# A nanobody against the tRNA-binding domain of methionine–tRNA ligase

The surface this nanobody covers is mostly loops, with exposed leucine and proline side chains set among charged residues. It belongs to the tRNA-binding domain of methionine–tRNA ligase from Parabacteroides distasonis. Every structure and binding outcome here comes from prediction, not measurement.

Target: DFMKLDIRVGTVLECVKVPKADKLLQFRIDDGLEKRTIVSGIAQHYKPEELVGKQVCFIANLAPRKLKGIVSEGMILSAENFDGKLAVITPEKEVKPGSEVK

Starting nanobody: QVQLVESGGGVVQAGGSLRLSCAASGSTFSIIRMAWYRQAPGNVRRLVAAIGSSGSSTNYEDSVRGRFTISRDNAENTVSLQMNSLKPEDTAIYYCNVVAVLTETFVGVLSWGQGTQVTVSS

Predicted starting complex, target first:
């Protein structure tokens, strides 16, 4: 019953800080189907305005989870160095929202 | 708990058509997304088509675009996949998938059906 992660590219439509949660950003992602909400703990690495319009990779097949009162539908992929620098994973060239990462 | 029942699979000649159906039942829920995945022998389960909460937003795997149509009936909580111009490469077990939030608890669920076999002979 092992299920492979369904990793997709989405375009960040909106990004805002989560009130009273200094580490959380709330994303509205064009996932190729609809707008999808994802909450991610990368606020100390990115200002919201840096991310709007960017494409990110995310795990699409996770059960929704409630975080600080927000229903989150996935996980944005990042790479983090030992020294704490973090970068979101993005396609090298622009692709259609909802494209599969394989 | 959301239970899914698939139907409509079978054996068909290349060029033929099949219509798969999946009915969702159980606890009171709000469906976010419905989808069909398929798993060919020796391969992983992969997305075929998805339909959003409104019923008008759809997405398709490139190999089925133009041949398959996903639709949903909100009154019956069903999702269907009309499969036209079937090819031997479409042979697989097809699985219904539903992402929902239970209305009383706000718990998110991701549920799978048991699968229905589609076999396309040349």
């Amino acid at each position: 019953d092992f299920m492979k992660l369904d990793i997709r590219v989405g375009t960040v439509l909106e990004c805002v800080k989560v009130p009273k949660a200094d580490k959380l950003l709330q994303f509205r992602i064009d996932d190729g189907l609809e707008k999808r909400t994802i909450v991610s703990g990368i606020a100390q690495h990115y200002k919201p305005e840096e991310l709007v319009g960017k494409q990110v990779c995310f795990i699409a097949n996770l059960a929704p989870r409630k975080l600080k009162g927000i229903v989150s539908e996935g996980m944005i992929l990042s790479a983090e160095n030992f020294d704490g620098k973090l970068a979101v994973i993005t396609p090298e060239k622009e692709v259609k929202p909802g494209s599969e990462v394989k | 708990q959301v239970q899914l029942v698939e139907s409509g699979g079978g054996v068909v000649q290349a060029g033929g058509s099949l219509r798969l159906s999946c009915a969702a039942s159980g606890s009171t829920f709000s469906i976010i997304r419905m989808a069909w995945y398929r798993q060919a022998p020796g391969n992983v389960r992969r997305l075929v088509a998805a339909i959003g909460s409104s019923g008008s937003s759809t997405n398709y795997e490139d190999s089925v675009r133009g041949r398959f149509t996903i639709s949903r009936d909100n009154a019956e909580n069903t999702v269907s996949l009309q499969m036209n111009s079937l090819k031997p490469e479409d042979t697989a077990i097809y699985y219904c998938n539903v992402v929902a939030v239970l209305t009383e608890t706000f718990v998110g669920v991701l549920s799978w059906g048991q699968g229905t076999q589609v076999t396309v002979s040349s």

Numbering is sequential along each chain, with no antibody numbering scheme. Target residues are always marked as such, and all others belong to the nanobody.

At the start, CDR1 and CDR2 face target L33, E34 and E73, while CDR3 lies along target N61 to P64. The framework takes part too: Y37 hydrogen-bonds to target D6, and R46 forms a salt bridge with target E100. Each design is built on and compared with the template, the best design so far.

## The CDR loops

The first design is I32K + S53R + F106Y + L110P. In the template, I32 rests against target E73, S53 hydrogen-bonds to target E34, F106 grazes target K66, and L110 lies across target N61, L62 and A63. Predicted binding is weaker, and no reliable pose emerges. Proline may distort the base of CDR3, but any of the four substitutions could be responsible.

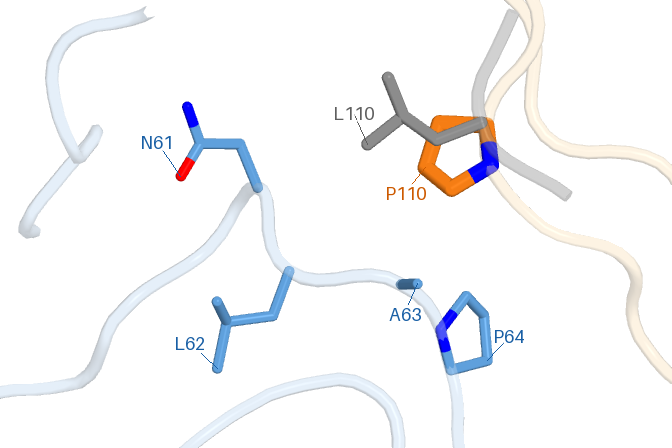
L110P beside target N61, L62, A63 and P64, with the old side chain in gray, the new one in orange and target residues in blue. Dashes in these pictures mark polar contacts in a single prediction; only those that persist from model to model count as bonds in the text.

V107T adds a hydroxyl at a CDR3 position with no consistent target contact. The substitution is predicted to be harmless, scoring about level with the template, which stays. The pose is uncertain, but a similarly shaped side chain away from the interface plausibly matters little.

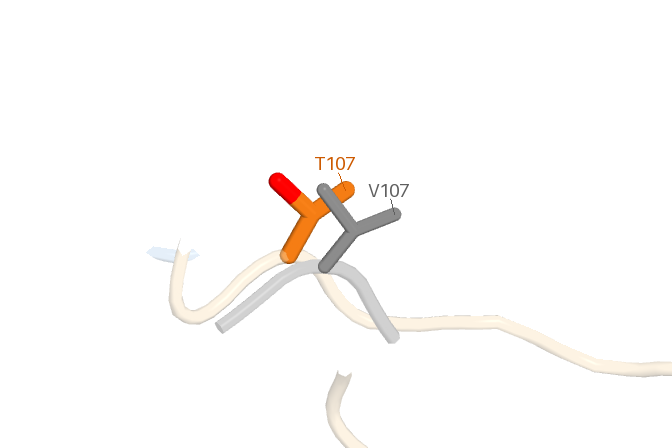
V107T, with no target residue near enough to be drawn.

I51F + A100I enlarges two residues at the margin of the interface, where I51 brushes target L33 and A100 brushes target P64. This design scores below the template and cannot be placed with confidence. The added bulk may disturb the nanobody's own packing.

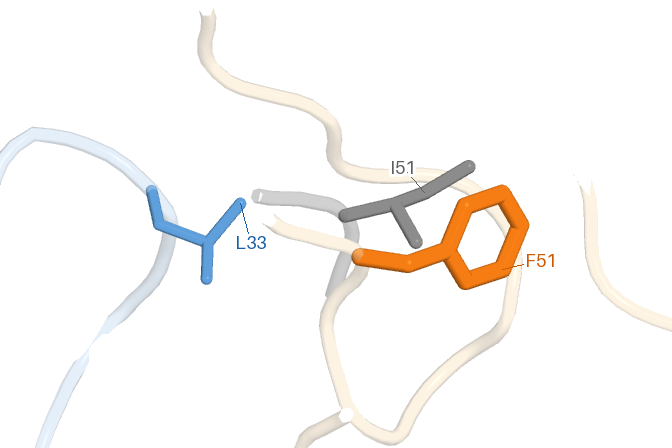
I51F near target L33.

T28D + F106D introduces two acids. T28, in CDR1, has no lasting target contact, and F106 only just reaches target K66. The pair is expected to hurt, and the binding geometry is left unresolved. An aspartate near a lysine looks attractive, but exposed charges are well solvated and need not pair.

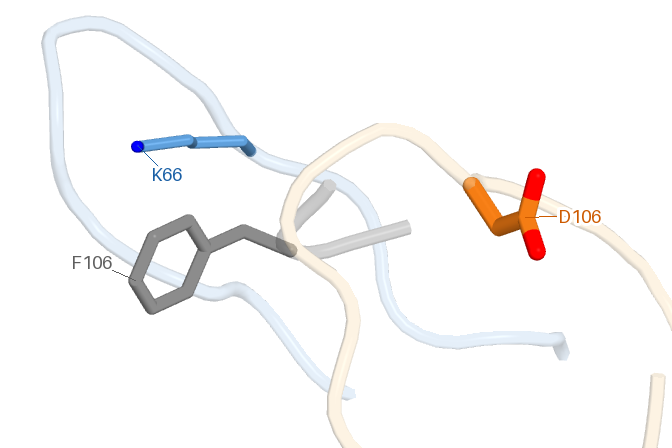
F106D near target K66, with the variant overlaid on the template's pose.

## CDR2 and the target loop around L33

A50V enlarges a CDR2 alanine that hardly reaches target L33. Predicted binding is stronger, and this design becomes the template. V50 now sits against the leucine, and N59 gains a hydrogen bond to the backbone of target G32, although S53 loses one to target E34. Valine probably fills a small gap beside the leucine, burying more nonpolar surface.

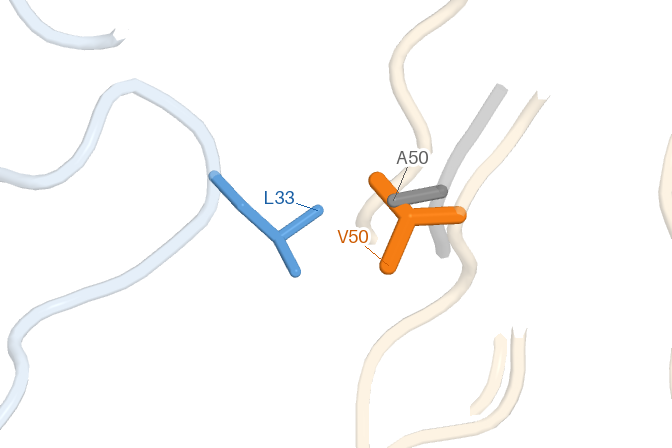
A50V beside target L33.

Next comes G52R + V99A + F106Y + V109I. G52 lies at the edge of target L33 and E34, and V99 leans on target P64. F106 grazes target K66, and V109 grazes target A63 and P64. The design scores far below the template, with no dependable pose. Arginine may not fit in the space of a glycine, and alanine offers the target proline less surface, but these effects cannot be separated.

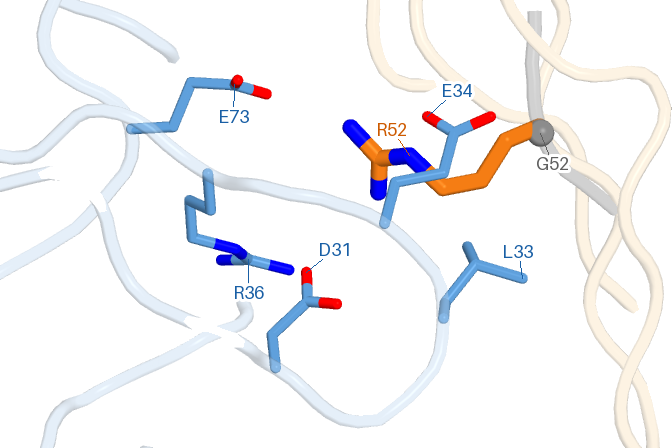
G52R among target D31, L33, E34, R36 and E73, with the variant overlaid on the template's pose.

I32Q + F106K makes two hydrophobic positions polar: I32, which contacts target E73, and F106, on the fringe of target K66. This design is predicted to bind much worse, and its placement is unclear. Repulsion between K106 and the target lysine is possible, though the contacts do not settle the cause.

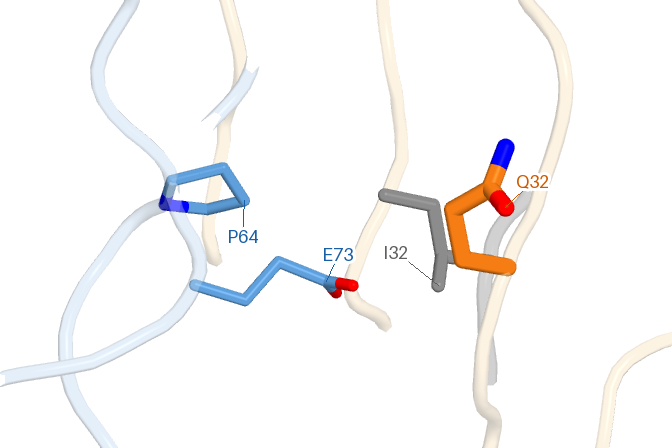
I32Q near target P64 and E73.

I32K + S53E puts a positive charge in CDR1 and a negative one in CDR2. I32 lies against target E73, while S53 by now touches target E34 only lightly. The design scores above the template and replaces it. K32 makes only slight contact with target E73, E53 forms a backbone hydrogen bond to target E34, and framework Y37 and R45 settle against target M3.

Lysine may suit the acidic surroundings, though it forms no salt bridge. A backbone bond does not require glutamate, so the gain may reflect a small shift in how the nanobody sits. I32K also appeared in the first design, a reminder that a combination's outcome says little about each member.

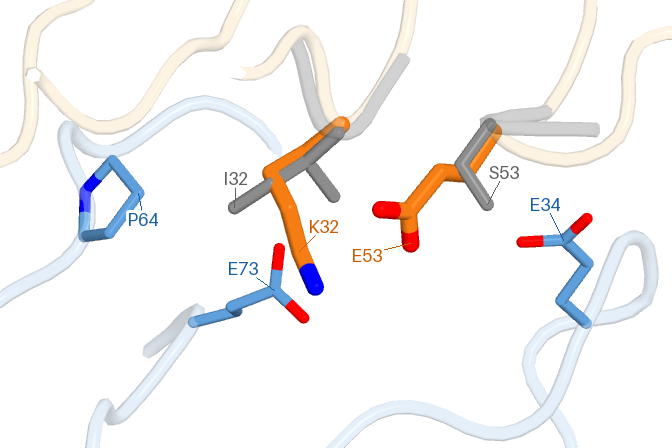
I32K + S53E near target E34, P64 and E73.

## The far end of CDR2 and the base of CDR3

N59W puts a large aromatic ring in place of the asparagine that hydrogen-bonds to the backbone of target G32. It is predicted to be harmful, so the template is unchanged. W59 lies against target R8 and gives up that bond. Y37 also loses its hydrogen bond to target D6, and V101 its contact with target P64. Such distant losses suggest that the ring, in this setting, nudges the whole nanobody.

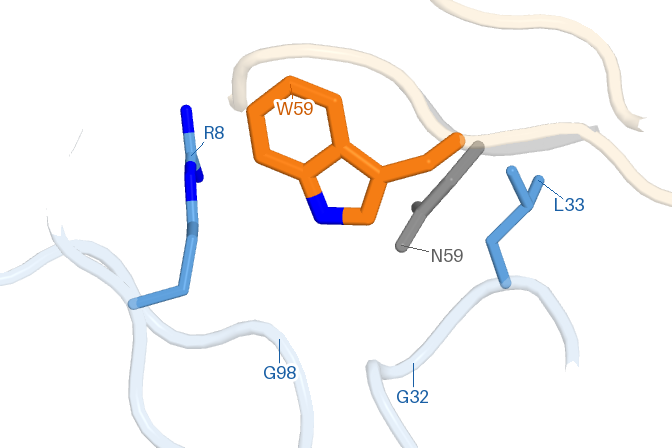
N59W among target R8, G32, L33 and G98.

V50A + N59W + F106Q + L110A combines the same tryptophan with three other substitutions. In the template, V50 contacts target L33, N59 bonds to target G32, F106 grazes target K66, and L110 covers target N61 to A63. The combination is predicted to bind better and is carried forward whole.

W59 now rests on target L33, while A50 scarcely reaches it. Q106 stays marginal to target K66, A110 keeps only the contact with target A63, and Y37 leaves target M3. One reading is that shrinking position 50 makes room for tryptophan to take over the leucine contact. The CDR3 substitutions may also contribute, so this coupling remains an inference.

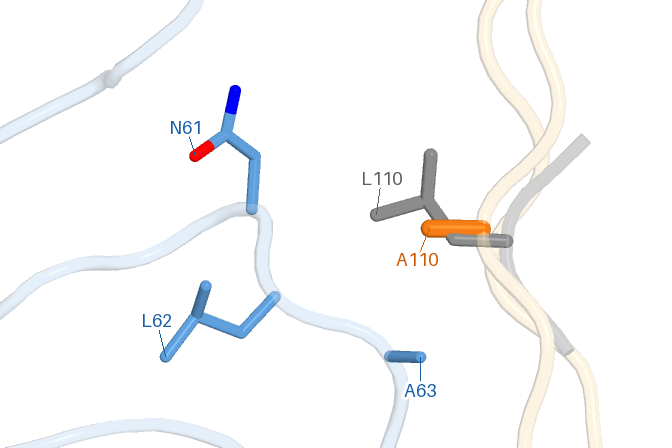
L110A beside target N61, L62 and A63.

## Positions facing target E73 and P64

K32Y exchanges a lysine in light contact with target E34 and E73 for an aromatic ring. Predicted binding is much weaker, and no trustworthy pose is found. Since this is the only substitution, lysine is clearly preferred to tyrosine in this template. Its charge and flexibility probably suit the acidic neighborhood better.

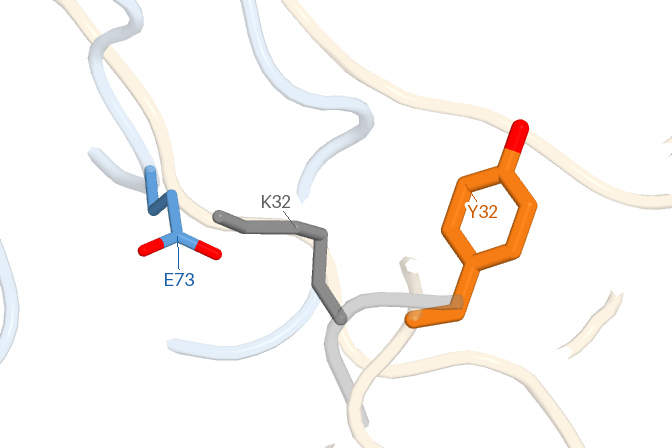
K32Y near target E73, with the variant overlaid on the template's pose.

I51V + V99I removes a methyl group from one side chain and adds one to another. I51 skims target L33, and V99 rests on target P64. The pair is expected to help and gives the new template. V51 remains peripheral, while I99 contacts target N61 as well as P64. R33 loses its salt bridge with target E73. The longer reach of isoleucine is a plausible source of the gain, although neither substitution is tested alone.

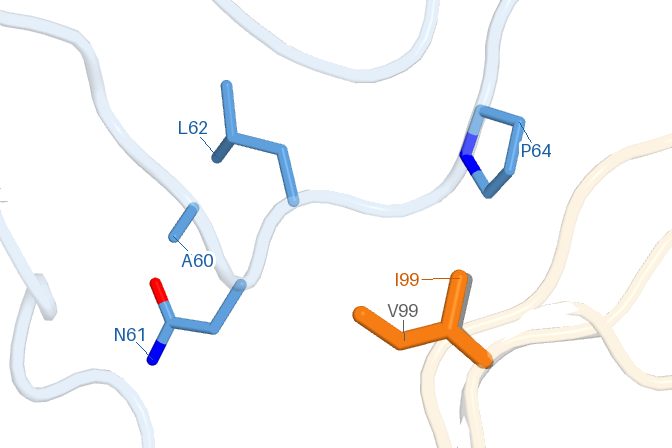
V99I beside target A60, N61, L62 and P64.

## Side chains around target L33 and A63

G52L + T58S alters two CDR2 residues that both brush target L33, with G52 also near target E34. The design scores far below the template and has no well-defined pose. Threonine to serine is conservative, so suspicion falls on the leucine, which may crowd the target loop.

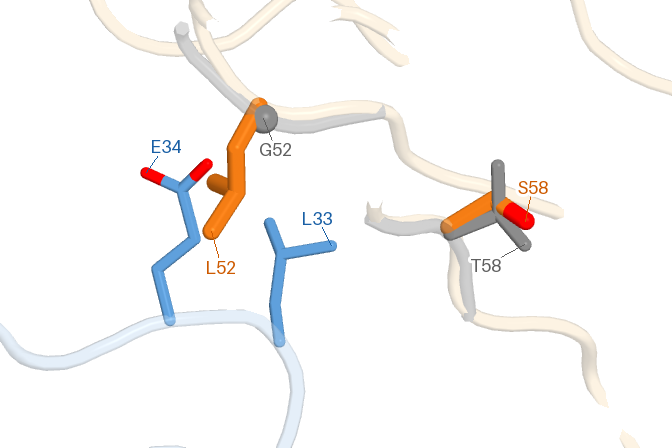
G52L + T58S near target L33 and E34, with the variant overlaid on the template's pose.

A50S + G52I addresses the same area, where A50 lightly touches target L33 and G52 borders target L33 and E34. It is predicted to bind much worse, again without a clear placement. Serine brings a hydroxyl toward a nonpolar side chain, and isoleucine adds bulk. Arginine, leucine and isoleucine at 52 all accompany large predicted losses, which suggests a need for glycine's small size or backbone freedom, though each comes with other substitutions.

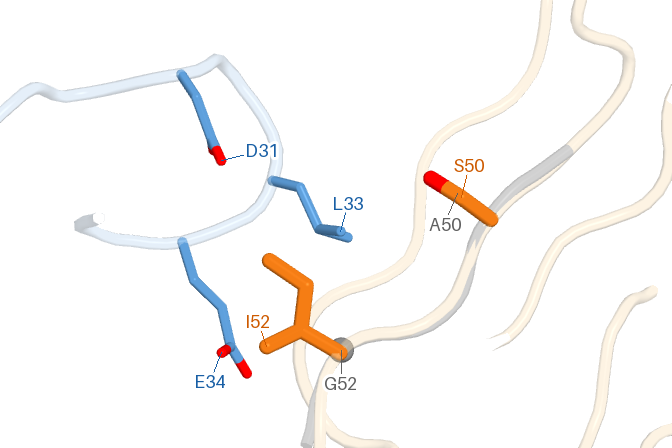
A50S + G52I near target D31, L33 and E34, with the variant overlaid on the template's pose.

K32F + R33G removes two positive charges from CDR1. K32 grazes target E73, and R33 lies against target L33, close to the like-charged target R36. The pair is predicted to be very harmful, and the complex cannot be modelled reliably. Phenylalanine may share tyrosine's difficulty at 32, and glycine's loss of the leucine contact may outweigh any relief of charge repulsion.

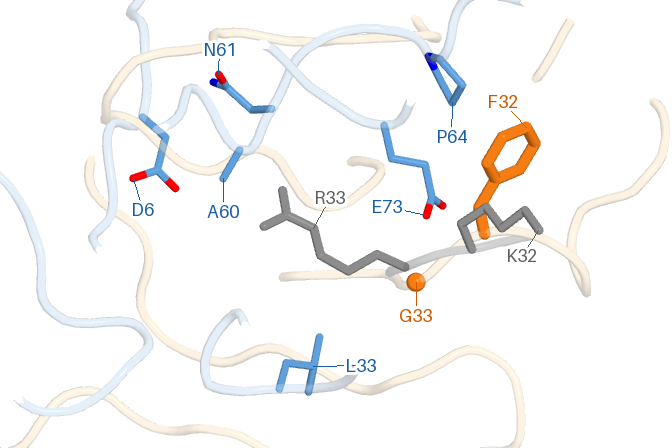
K32F + R33G among target D6, L33, A60, N61, P64 and E73, with the variant overlaid on the template's pose.

R33P + A110K replaces the same arginine beside target L33, along with the alanine that contacts target A63. Predicted binding is far weaker, with no convincing pose. Proline removes the long side chain and constrains the backbone, while lysine brings length and charge to a small nonpolar contact. Either could account for the result.

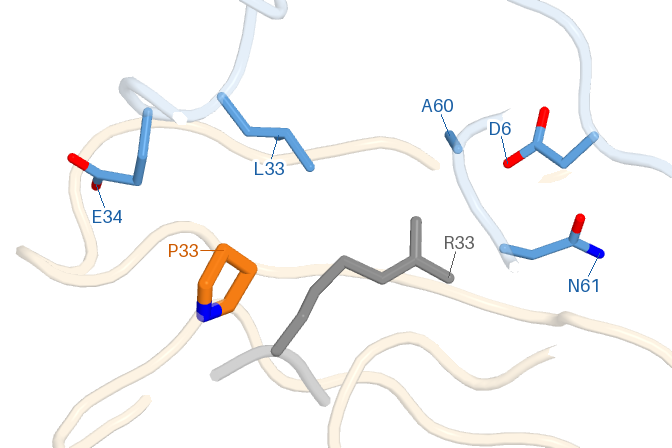
R33P among target D6, L33, E34, A60 and N61.

V51T + G108P changes V51, at the edge of target L33, and G108, which skims target A63 and P64. This design is expected to hurt considerably, and its pose is uncertain. Such slight contacts explain little. Proline may forbid a CDR3 shape that glycine allows, or threonine may weaken packing within the nanobody.

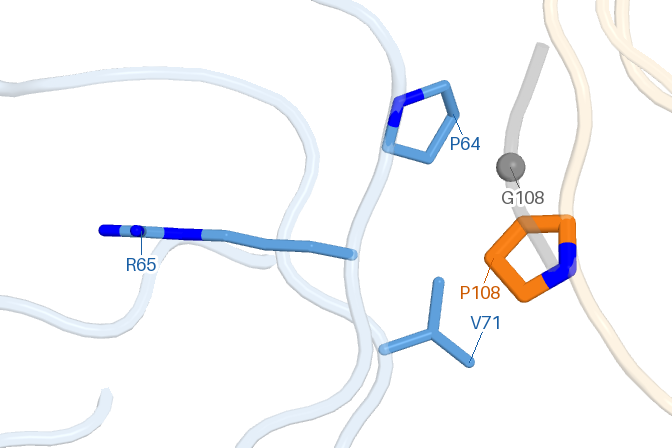
G108P near target P64, R65 and V71.

## The whole interface

The best design is the template established by I51V + V99I. Relative to the start it carries I32K + I51V + S53E + N59W + V99I + F106Q + L110A. It is predicted to bind far better than the starting nanobody, with moderate confidence in the modelled interface.

Final nanobody: QVQLVESGGGVVQAGGSLRLSCAASGSTFSIKRMAWYRQAPGNVRRLVAAVGESGSSTWYEDSVRGRFTISRDNAENTVSLQMNSLKPEDTAIYYCNVIAVLTETQVGVASWGQGTQVTVSS

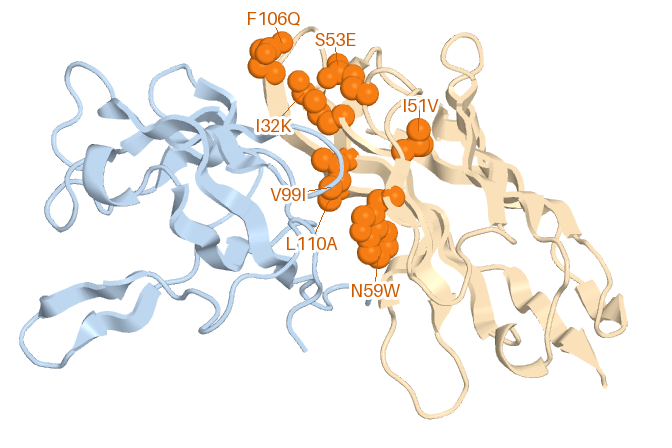
The final complex, with the target in pale blue, the nanobody in pale orange and side chains that differ from the start as orange spheres.

The predictions favor close contact with two nonpolar features of the target. Target L33 is covered by R33 and S57, with the E53 backbone bonded to neighboring target E34. Target P64 and its neighbors are met by small or branched aliphatic side chains: I99, V101 and A110. Positions 50 and 59 are best chosen together, since valine with asparagine and alanine with tryptophan both appear in improved designs, while valine with tryptophan scores lower. W59 is not among the final model's main contacts, however, so its role is uncertain.

The framework supplies the rest, with Y37 bonded to target D6, R46 paired with target E100, and V44, R45 and L47 against target K4, F2 and R8, respectively. None of these is varied, so their importance is inferred from contacts alone.

The predictions also favor lysine over an aromatic ring at 32. With less certainty, because the evidence comes from combined substitutions, they favor keeping arginine at 33 and glycine at 52, and avoiding proline at 33, 108 and 110 and charged side chains at 106 and 110.